Nanobody mutations at the surface of an AraC/XylS-type helix-turn-helix domain

A leucine near the end of a target helix lay at the centre of this site, surrounded by nanobody side chains. The target was an HTH araC/xylS-type domain-containing protein from Eubacteriales.

Target sequence: MRVKTAKQLLASSALTVTEIAGLLGFSSSQHFAASFKLYEGKTPTQYRCFAKEQNGLHNGKGRAARSRE

Starting nanobody (VHH): QVQLQESGGGLVQAGDSLRLSCTTSGSTSGITIVGWFRQAPGEEREFGASISWDGETNYADSVKGRFTISRDNAKNTVYLQMNSLKAEDTAVYYCAAIQELTYVPYGLELYWGQGTQVTVSS

The predicted pose of the binder on its target:
Amino acid sequence: MRVKTAKQLLASSALTVTEIAGLLGFSSSQHFAASFKLYEGKTPTQYRCFAKEQNGLHNGKGRAARSRE
Amino acid sequence: QVQLQESGGGLVQAGDSLRLSCTTSGSTSGITIVGWFRQAPGEEREFGASISWDGETNYADSVKGRFTISRDNAKNTVYLQMNSLKAEDTAVYYCAAIQELTYVPYGLELYWGQGTQVTVSS
């Protein structure tokens, strides 16, 4: 359950790995990353990079918009 | 189409308490997690607390023991009770909600409120 939700958040949101770990109830981002890698074979960062390439979005926001804040 | 509205922010003194509210409206079926984040000026946004549909809660270490997240399903409202406030708790507080879409495999939406300012003077 939590790994499935994590994959979707990594693929479709701008949440950081640490924020995802907190939302999903992992004790730390390190524990989240270790658990995620054990289950998925990739770290959360690797998975996000892979998922963005799969989406085919070579977004046109070269340097302009930043994440919210 | 989910909308989140935060309320309860304001100016308080160190040691005081505040309760923030996050009310969800719109097509709210399938919301599984609601969380609070905060962002101080010039800093990155950080996780504060979350509550899942089954009542499981999680807290960042910086707020553990001082903040309590709770939920009133009848009012579609999640609360953040903030006790023993410190100057370093000064930030804009945002609520966020995860909605899981049942008709789409792995479908998920993330929604944010507009934020409410909390200022703690010492």

All structures were predicted, and all outcomes were computed from their interfaces rather than measured. Numbering runs sequentially along each chain, without an antibody scheme.

That leucine, target Leu23, met binder Ile33, Phe37, Phe47 and Ser50. Binder Ser50 and Asn58 hydrogen-bonded to the backbone at the helix end, and binder Arg45 formed a salt bridge with target Glu19. CDR3 reached target Lys4, Thr5, Gln8 and Leu9 on another helix, while binder Leu110 and Trp112 covered target Leu15 in the connecting loop. Every mutation was in the nanobody, and each mutant was made from and compared with the parent, the best design so far.

The first mutant was G35K/G107S. Gly35 in CDR1 had grazed target Leu23, and Gly107 in CDR3 had grazed target Gln8. It underperformed badly in silico, and no reliable complex emerged. A lysine may have been too long and too charged to sit beside the target leucine, though the serine could have contributed.

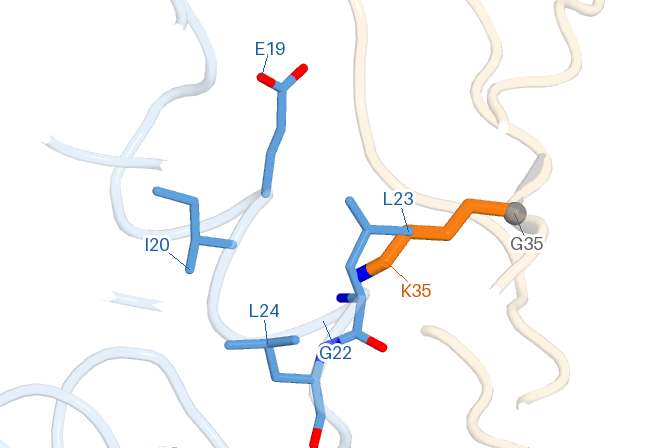
G35K overlaid on the parent's pose near target Glu19 and Leu23, with the old side chain gray, the new one orange and target residues blue. In every panel, a dashed line is a polar contact in that particular model; some don't hold up in repeat predictions, and the text doesn't count them.

I98R/Y106R/L110F altered CDR3, where Ile98 had rested on target Leu9, Tyr106 on target Lys4 and Gln8, and Leu110 on target Leu15. This mutant underperformed by a wide margin and could not be placed with confidence. Arginines plausibly suited neither the hydrophobic Leu9 nor the positive Lys4 of the target.

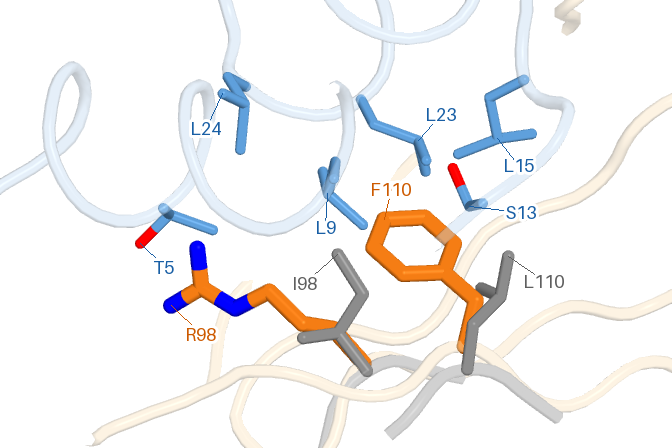
I98R and L110F overlaid on the parent's pose near target Leu9, Leu15 and Leu23.

In S50A/E100V/L108Y, the original Ser50 had hydrogen-bonded to the backbone of target Gly22 and Leu23, Glu100 had brushed target Thr5, and Leu108 had lain against target Thr5, Gln8 and Leu9. The combination greatly underperformed, leaving its position uncertain. Alanine lacks serine's hydrogen-bonding hydroxyl, and tyrosine may have crowded the helix.

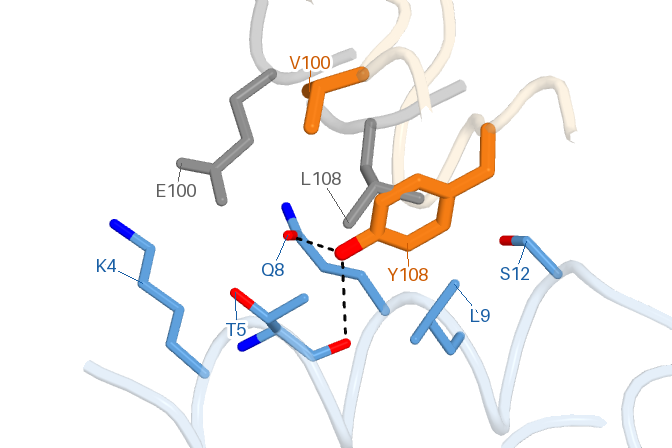
L108Y and E100V beside target Thr5, Gln8 and Leu9.

W53S/I98V/Y106P replaced Trp53, a CDR2 residue with no consistent partner, along with Ile98 on target Leu9 and Tyr106 on target Lys4 and Gln8. It underperformed in silico and gave no dependable pose. Proline restricts the backbone and might have distorted CDR3, but its effect was not isolated.

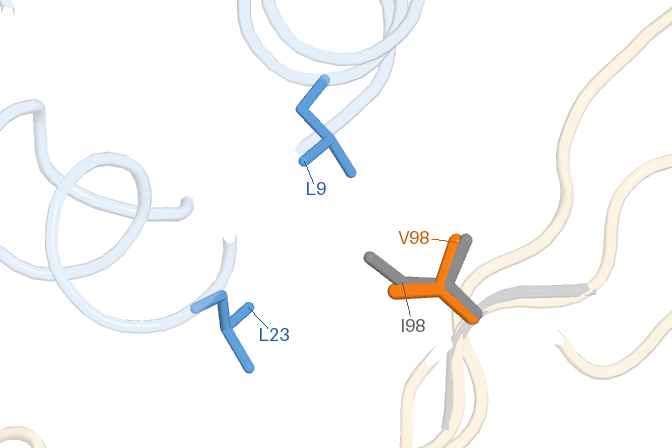
I98V overlaid on the parent's pose near target Leu9 and Leu23.

I33K/Y106K put lysines where Ile33 had touched target Leu23 and Leu24 and where Tyr106 had touched target Lys4 and Gln8. The parent far outperformed it. With no trustworthy complex to inspect, one can only infer a cost for placing positive charge against the target's leucine pair or near its lysine.

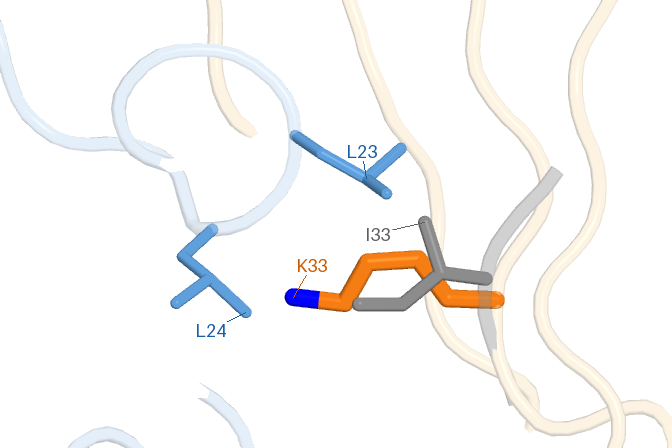
I33K beside target Leu23 and Leu24.

S50R/G107A/L108F enlarged Ser50 at the backbone of target Gly22 and Leu23, Gly107 near target Gln8, and Leu108 on target Thr5, Gln8 and Leu9. It underperformed severely, with no settled binding mode. Arginine probably could not fit where the short serine had reached the main chain.

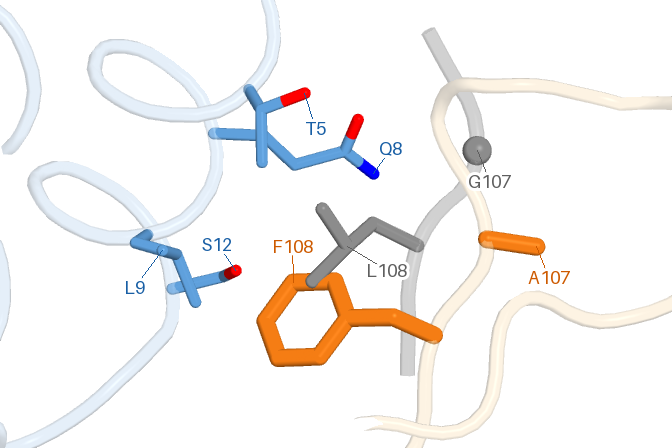
L108F and G107A beside target Thr5, Gln8 and Leu9.

Next came G35E/N58D/L110F. Gly35 had skimmed target Leu23, Asn58 had hydrogen-bonded to the target Gly22 backbone and touched Gly25, and Leu110 had covered target Leu15. In silico it underperformed heavily, and its placement was unreliable. A charged aspartate cannot donate a hydrogen bond as asparagine does, and glutamate beside a leucine offered another possible penalty.

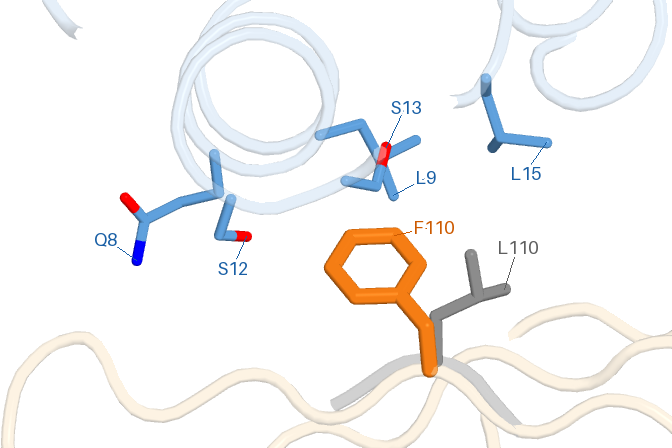
L110F overlaid on the parent's pose near target Leu9 and Leu15.

I33V/Y106R/L108F changed the residues lying on target Leu23 and Leu24, on Lys4 and Gln8, and on Thr5, Gln8 and Leu9, respectively. This set greatly underperformed and yielded no convincing complex. Charge repulsion at binder position 106 or aromatic bulk at 108 would fit the earlier mutants, although neither was tested alone.

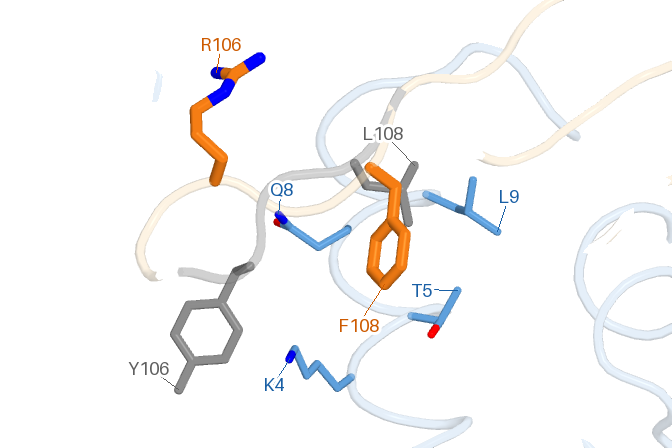
L108F and Y106R overlaid on the parent's pose near target Lys4, Thr5, Gln8 and Leu9.

Y106L/L108V replaced Tyr106, against target Lys4 and Gln8, and Leu108, against target Thr5, Gln8 and Leu9. It far outperformed the starting design in silico and became the parent. Leu106 kept the contact with target Lys4, and Val108 those with target Thr5 and Gln8. Elsewhere, binder Asn58 gained a hydrogen bond to the target Phe26 backbone, while binder Ile98 left target Leu9. Smaller aliphatic side chains may have let the whole nanobody settle differently, which would explain a new bond as far away as CDR2. The credit belonged to the pair.

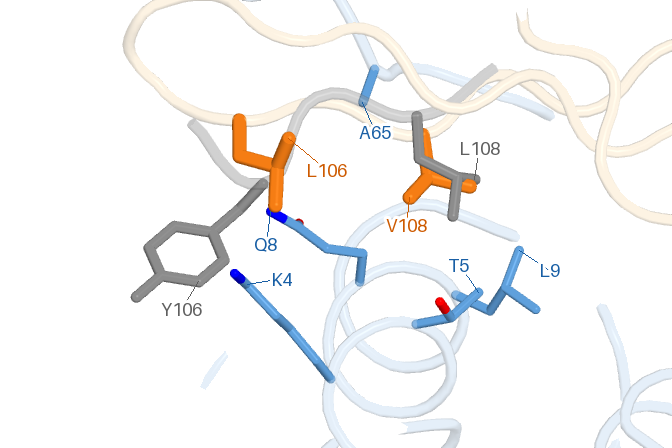
L108V and Y106L near target Lys4, Thr5 and Gln8, with the old binder overlaid on the new pose.

S50N/V108R exchanged Ser50, bonded to the backbone of target Gly22 and Leu23, and Val108, which touched target Thr5 and Gln8. It underperformed the new parent by a long way, and its orientation was unresolved. Asparagine can also form hydrogen bonds, so its extra size, or the long charged arginine, may have been the difficulty.

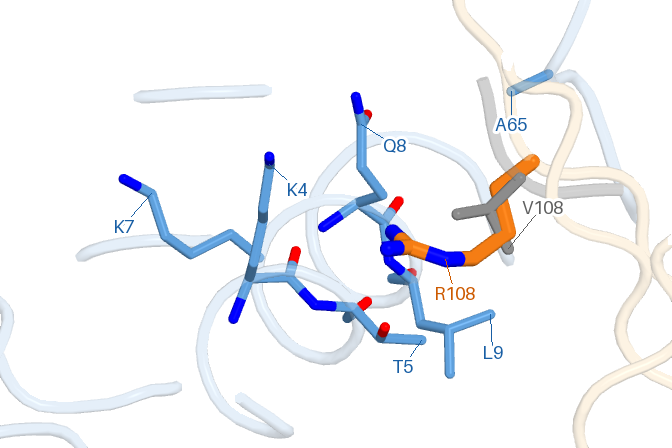
V108R overlaid on the parent's pose near target Lys4, Thr5 and Gln8.

S52T/W53S/G107T involved Ser52 and Trp53 in CDR2 and Gly107 in CDR3, none of which consistently touched the target in this parent. The mutant outperformed it in silico, and all three mutations were carried forward. Thr52 lightly touched target Arg2, Thr107 brushed target Gln8, and Ser53 had no regular partner. The backbone of binder Val108 gained a hydrogen bond to target Gln8. Replacing the flexible glycine next door may have steadied the loop, though the CDR2 mutations could also have mattered.

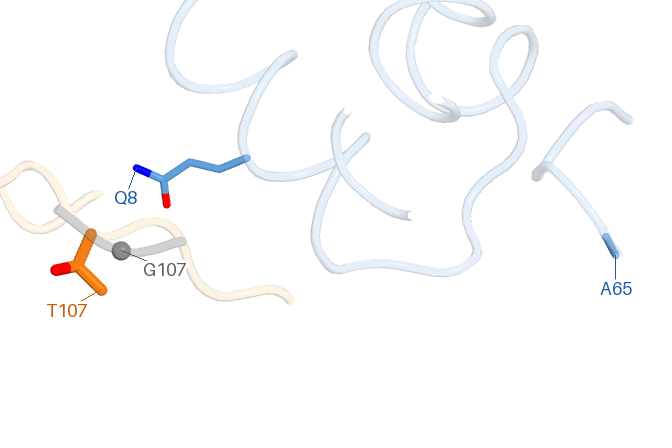
G107T beside target Gln8.

T107I/L110F altered Thr107, at the fringe of target Gln8, and Leu110, on target Leu15. It underperformed sharply. Ile107 still only brushed target Gln8, whereas Phe110 spread across target Leu9, Leu15 and Leu23, and binder Val108 lost its contact with target Thr5. The ring may have gained its wider reach by nudging CDR3 out of position.

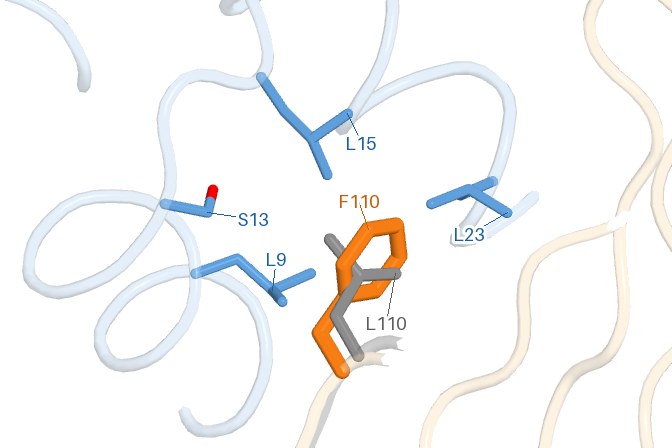
L110F among target Leu9, Leu15 and Leu23.

Before I33P/V108K/L110V, Ile33 had contacted target Arg2, Leu23 and Leu24, Val108 had met target Thr5, Gln8 and Leu9, and Leu110 had met target Leu15. The parent greatly outperformed this mutant, for which no credible pose was found. Disturbing hydrophobic contacts across the whole site at once was probably too much.

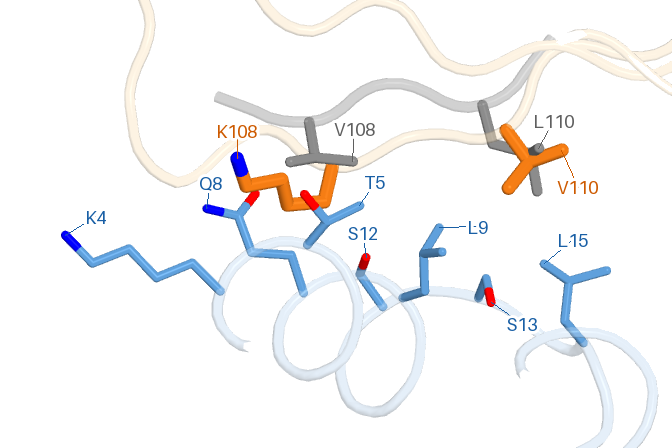
V108K and L110V overlaid on the parent's pose near target Thr5, Gln8, Leu9 and Leu15.

I33E/S50M changed two neighbours of target Leu23: Ile33, which also touched target Arg2 and Leu24, and Ser50, which bonded to the helix-end backbone. It underperformed badly in silico and lacked a well-defined complex. Likely costs were a carboxylate against the leucines and the loss of a small hydroxyl group.

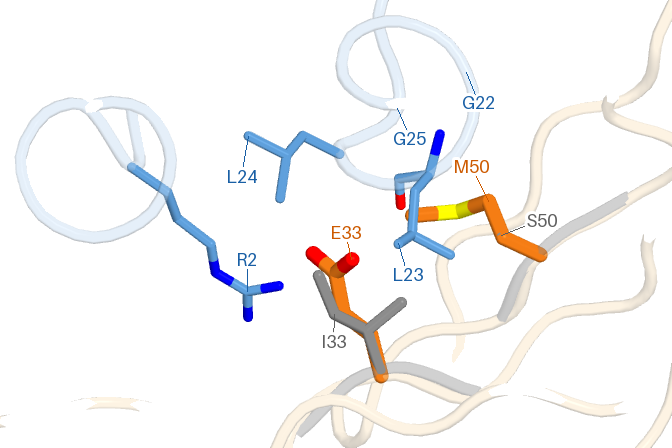
I33E and S50M overlaid on the parent's pose near target Arg2, Gly22, Leu23 and Leu24.

S50Y/E100I replaced Ser50, hydrogen-bonded to target Gly22 and Leu23, and Glu100, by now hydrogen-bonded to target Thr5. The pair underperformed by a large margin, with uncertain placement. Tyrosine's hydroxyl probably lay too far out to stand in for serine's, and an isoleucine side chain cannot hydrogen-bond.

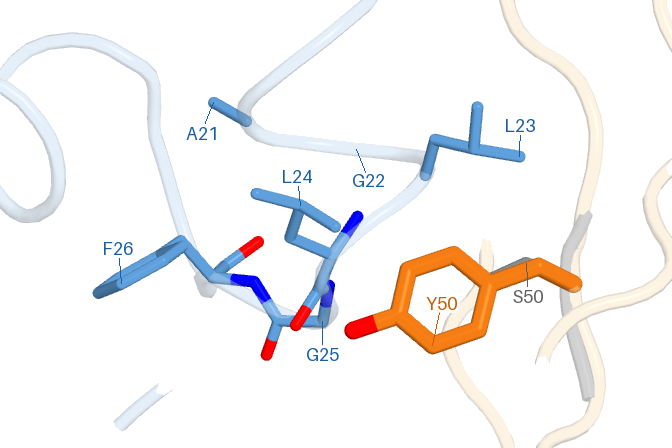
S50Y overlaid on the parent's pose near target Gly22, Leu23 and Gly25.

T32Q/G35L lay in CDR1, where Thr32 had made glancing contact with target Arg2, and Gly35 with target Leu23. This mutant strongly underperformed and could not be reliably positioned. Positive, negative and hydrophobic replacements for Gly35 had now all accompanied large losses, suggesting a lack of room, although each came with other mutations.

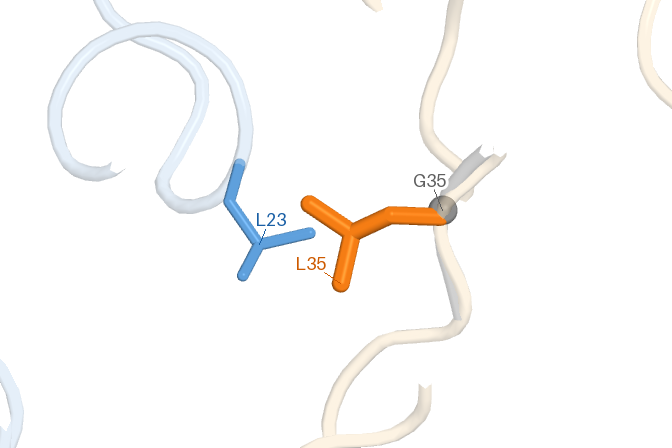
G35L overlaid on the parent's pose beside target Leu23.

I98V/P105G/T107H changed Ile98, now resting on target Leu23, Pro105, without a lasting contact, and Thr107, at the edge of target Gln8. In silico the mutant outperformed the parent and took its place. Val98 still met target Leu23, Gly105 had no steady partner, and His107 only grazed target Gln8, so the contacts did not explain the gain. With W53S and I98V both now accepted, Y106P looked the likelier culprit in their earlier combination, albeit on a different parent.

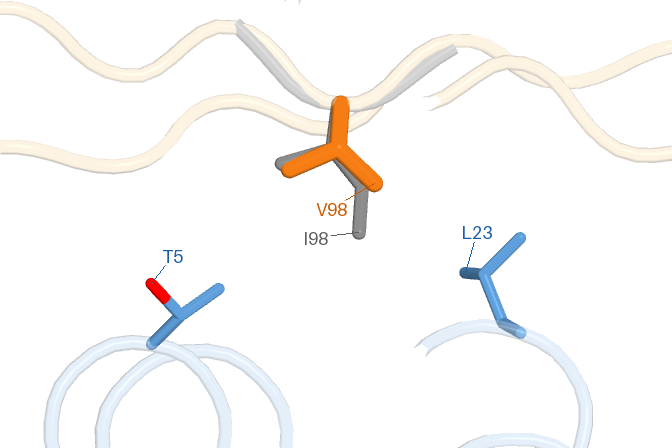
I98V near target Thr5 and Leu23, with the old binder overlaid on the new pose.

S50K/N58Q/V98Y lengthened Ser50 and Asn58, which between them bonded to the backbone of target Gly22, Leu23 and Phe26, and Val98, on target Leu23. It underperformed severely, and no clear binding mode remained. Longer side chains may have held the nanobody too far from the helix end.

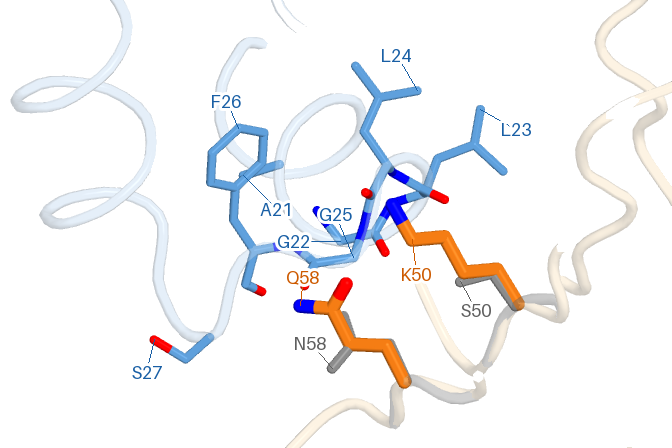
S50K and N58Q overlaid on the parent's pose near target Gly22, Leu23 and Phe26.

In L106I/V108R/L110D, Leu106 had touched target Lys4 and Val108 target Thr5, Gln8 and Leu9, both also bonding to Gln8 through their backbones, while Leu110 had covered target Leu15. The parent far outperformed this mutant in silico. Its pose was indeterminate, but charges facing the target's leucines were a plausible cause.

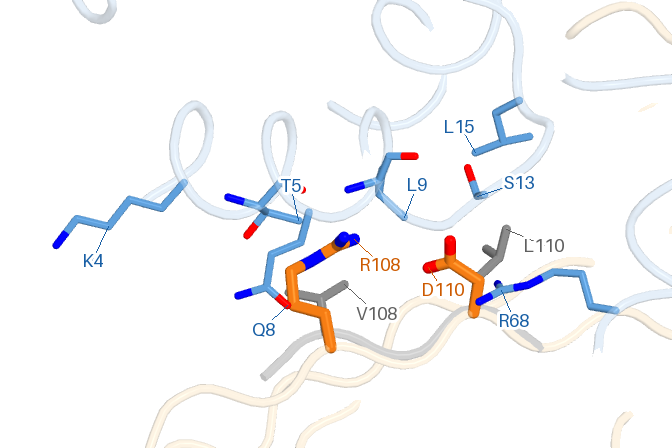
V108R and L110D overlaid on the parent's pose near target Gln8, Leu9 and Leu15.

The best design overall therefore carried S52T/W53S/I98V/P105G/Y106L/G107H/L108V. It far outperformed the starting nanobody in silico, and its interface was predicted with confidence.

Final sequence: QVQLQESGGGLVQAGDSLRLSCTTSGSTSGITIVGWFRQAPGEEREFGASITSDGETNYADSVKGRFTISRDNAKNTVYLQMNSLKAEDTAVYYCAAVQELTYVGLHVELYWGQGTQVTVSS

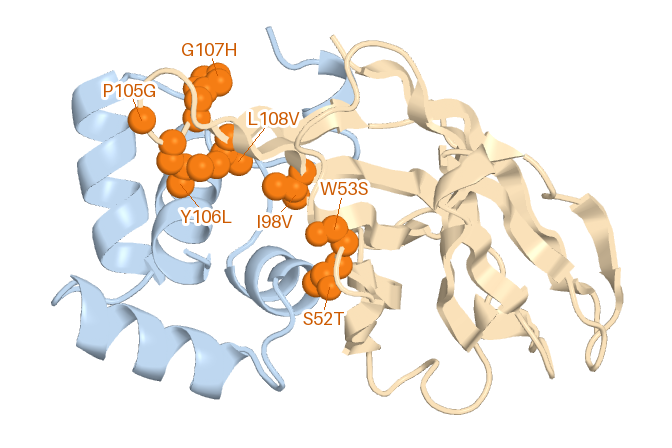
The whole final complex, with the target pale blue, the binder pale orange and side chains that differ from the start as orange spheres.

The predictions favored a binder that enclosed target Leu23 with hydrophobic Ile33, Phe37, Phe47 and Val98, with Gly35 apparently leaving room. Short polar side chains, binder Ser50 and Asn58, held the backbone at the helix end. Binder Leu110 and Trp112 covered target Leu15, while binder Arg45 paired with target Glu19 and binder Glu100 bonded to target Thr5. The framework contacts persisted but were never tested by mutation.

Along the target helix from Lys4 to Leu9, the best predicted binding came with modest aliphatic side chains, binder Leu106 and Val108, whose backbones bonded to target Gln8. Binder positions 52, 53, 105 and 107 were peripheral and accepted some changes. The predictions argued against charge at binder positions 33, 106 and 108, aromatic bulk at 108 and 110, and replacing Gly35, Ser50 or Asn58, with the caution that every one of these preferences was inferred from mutations made in combination.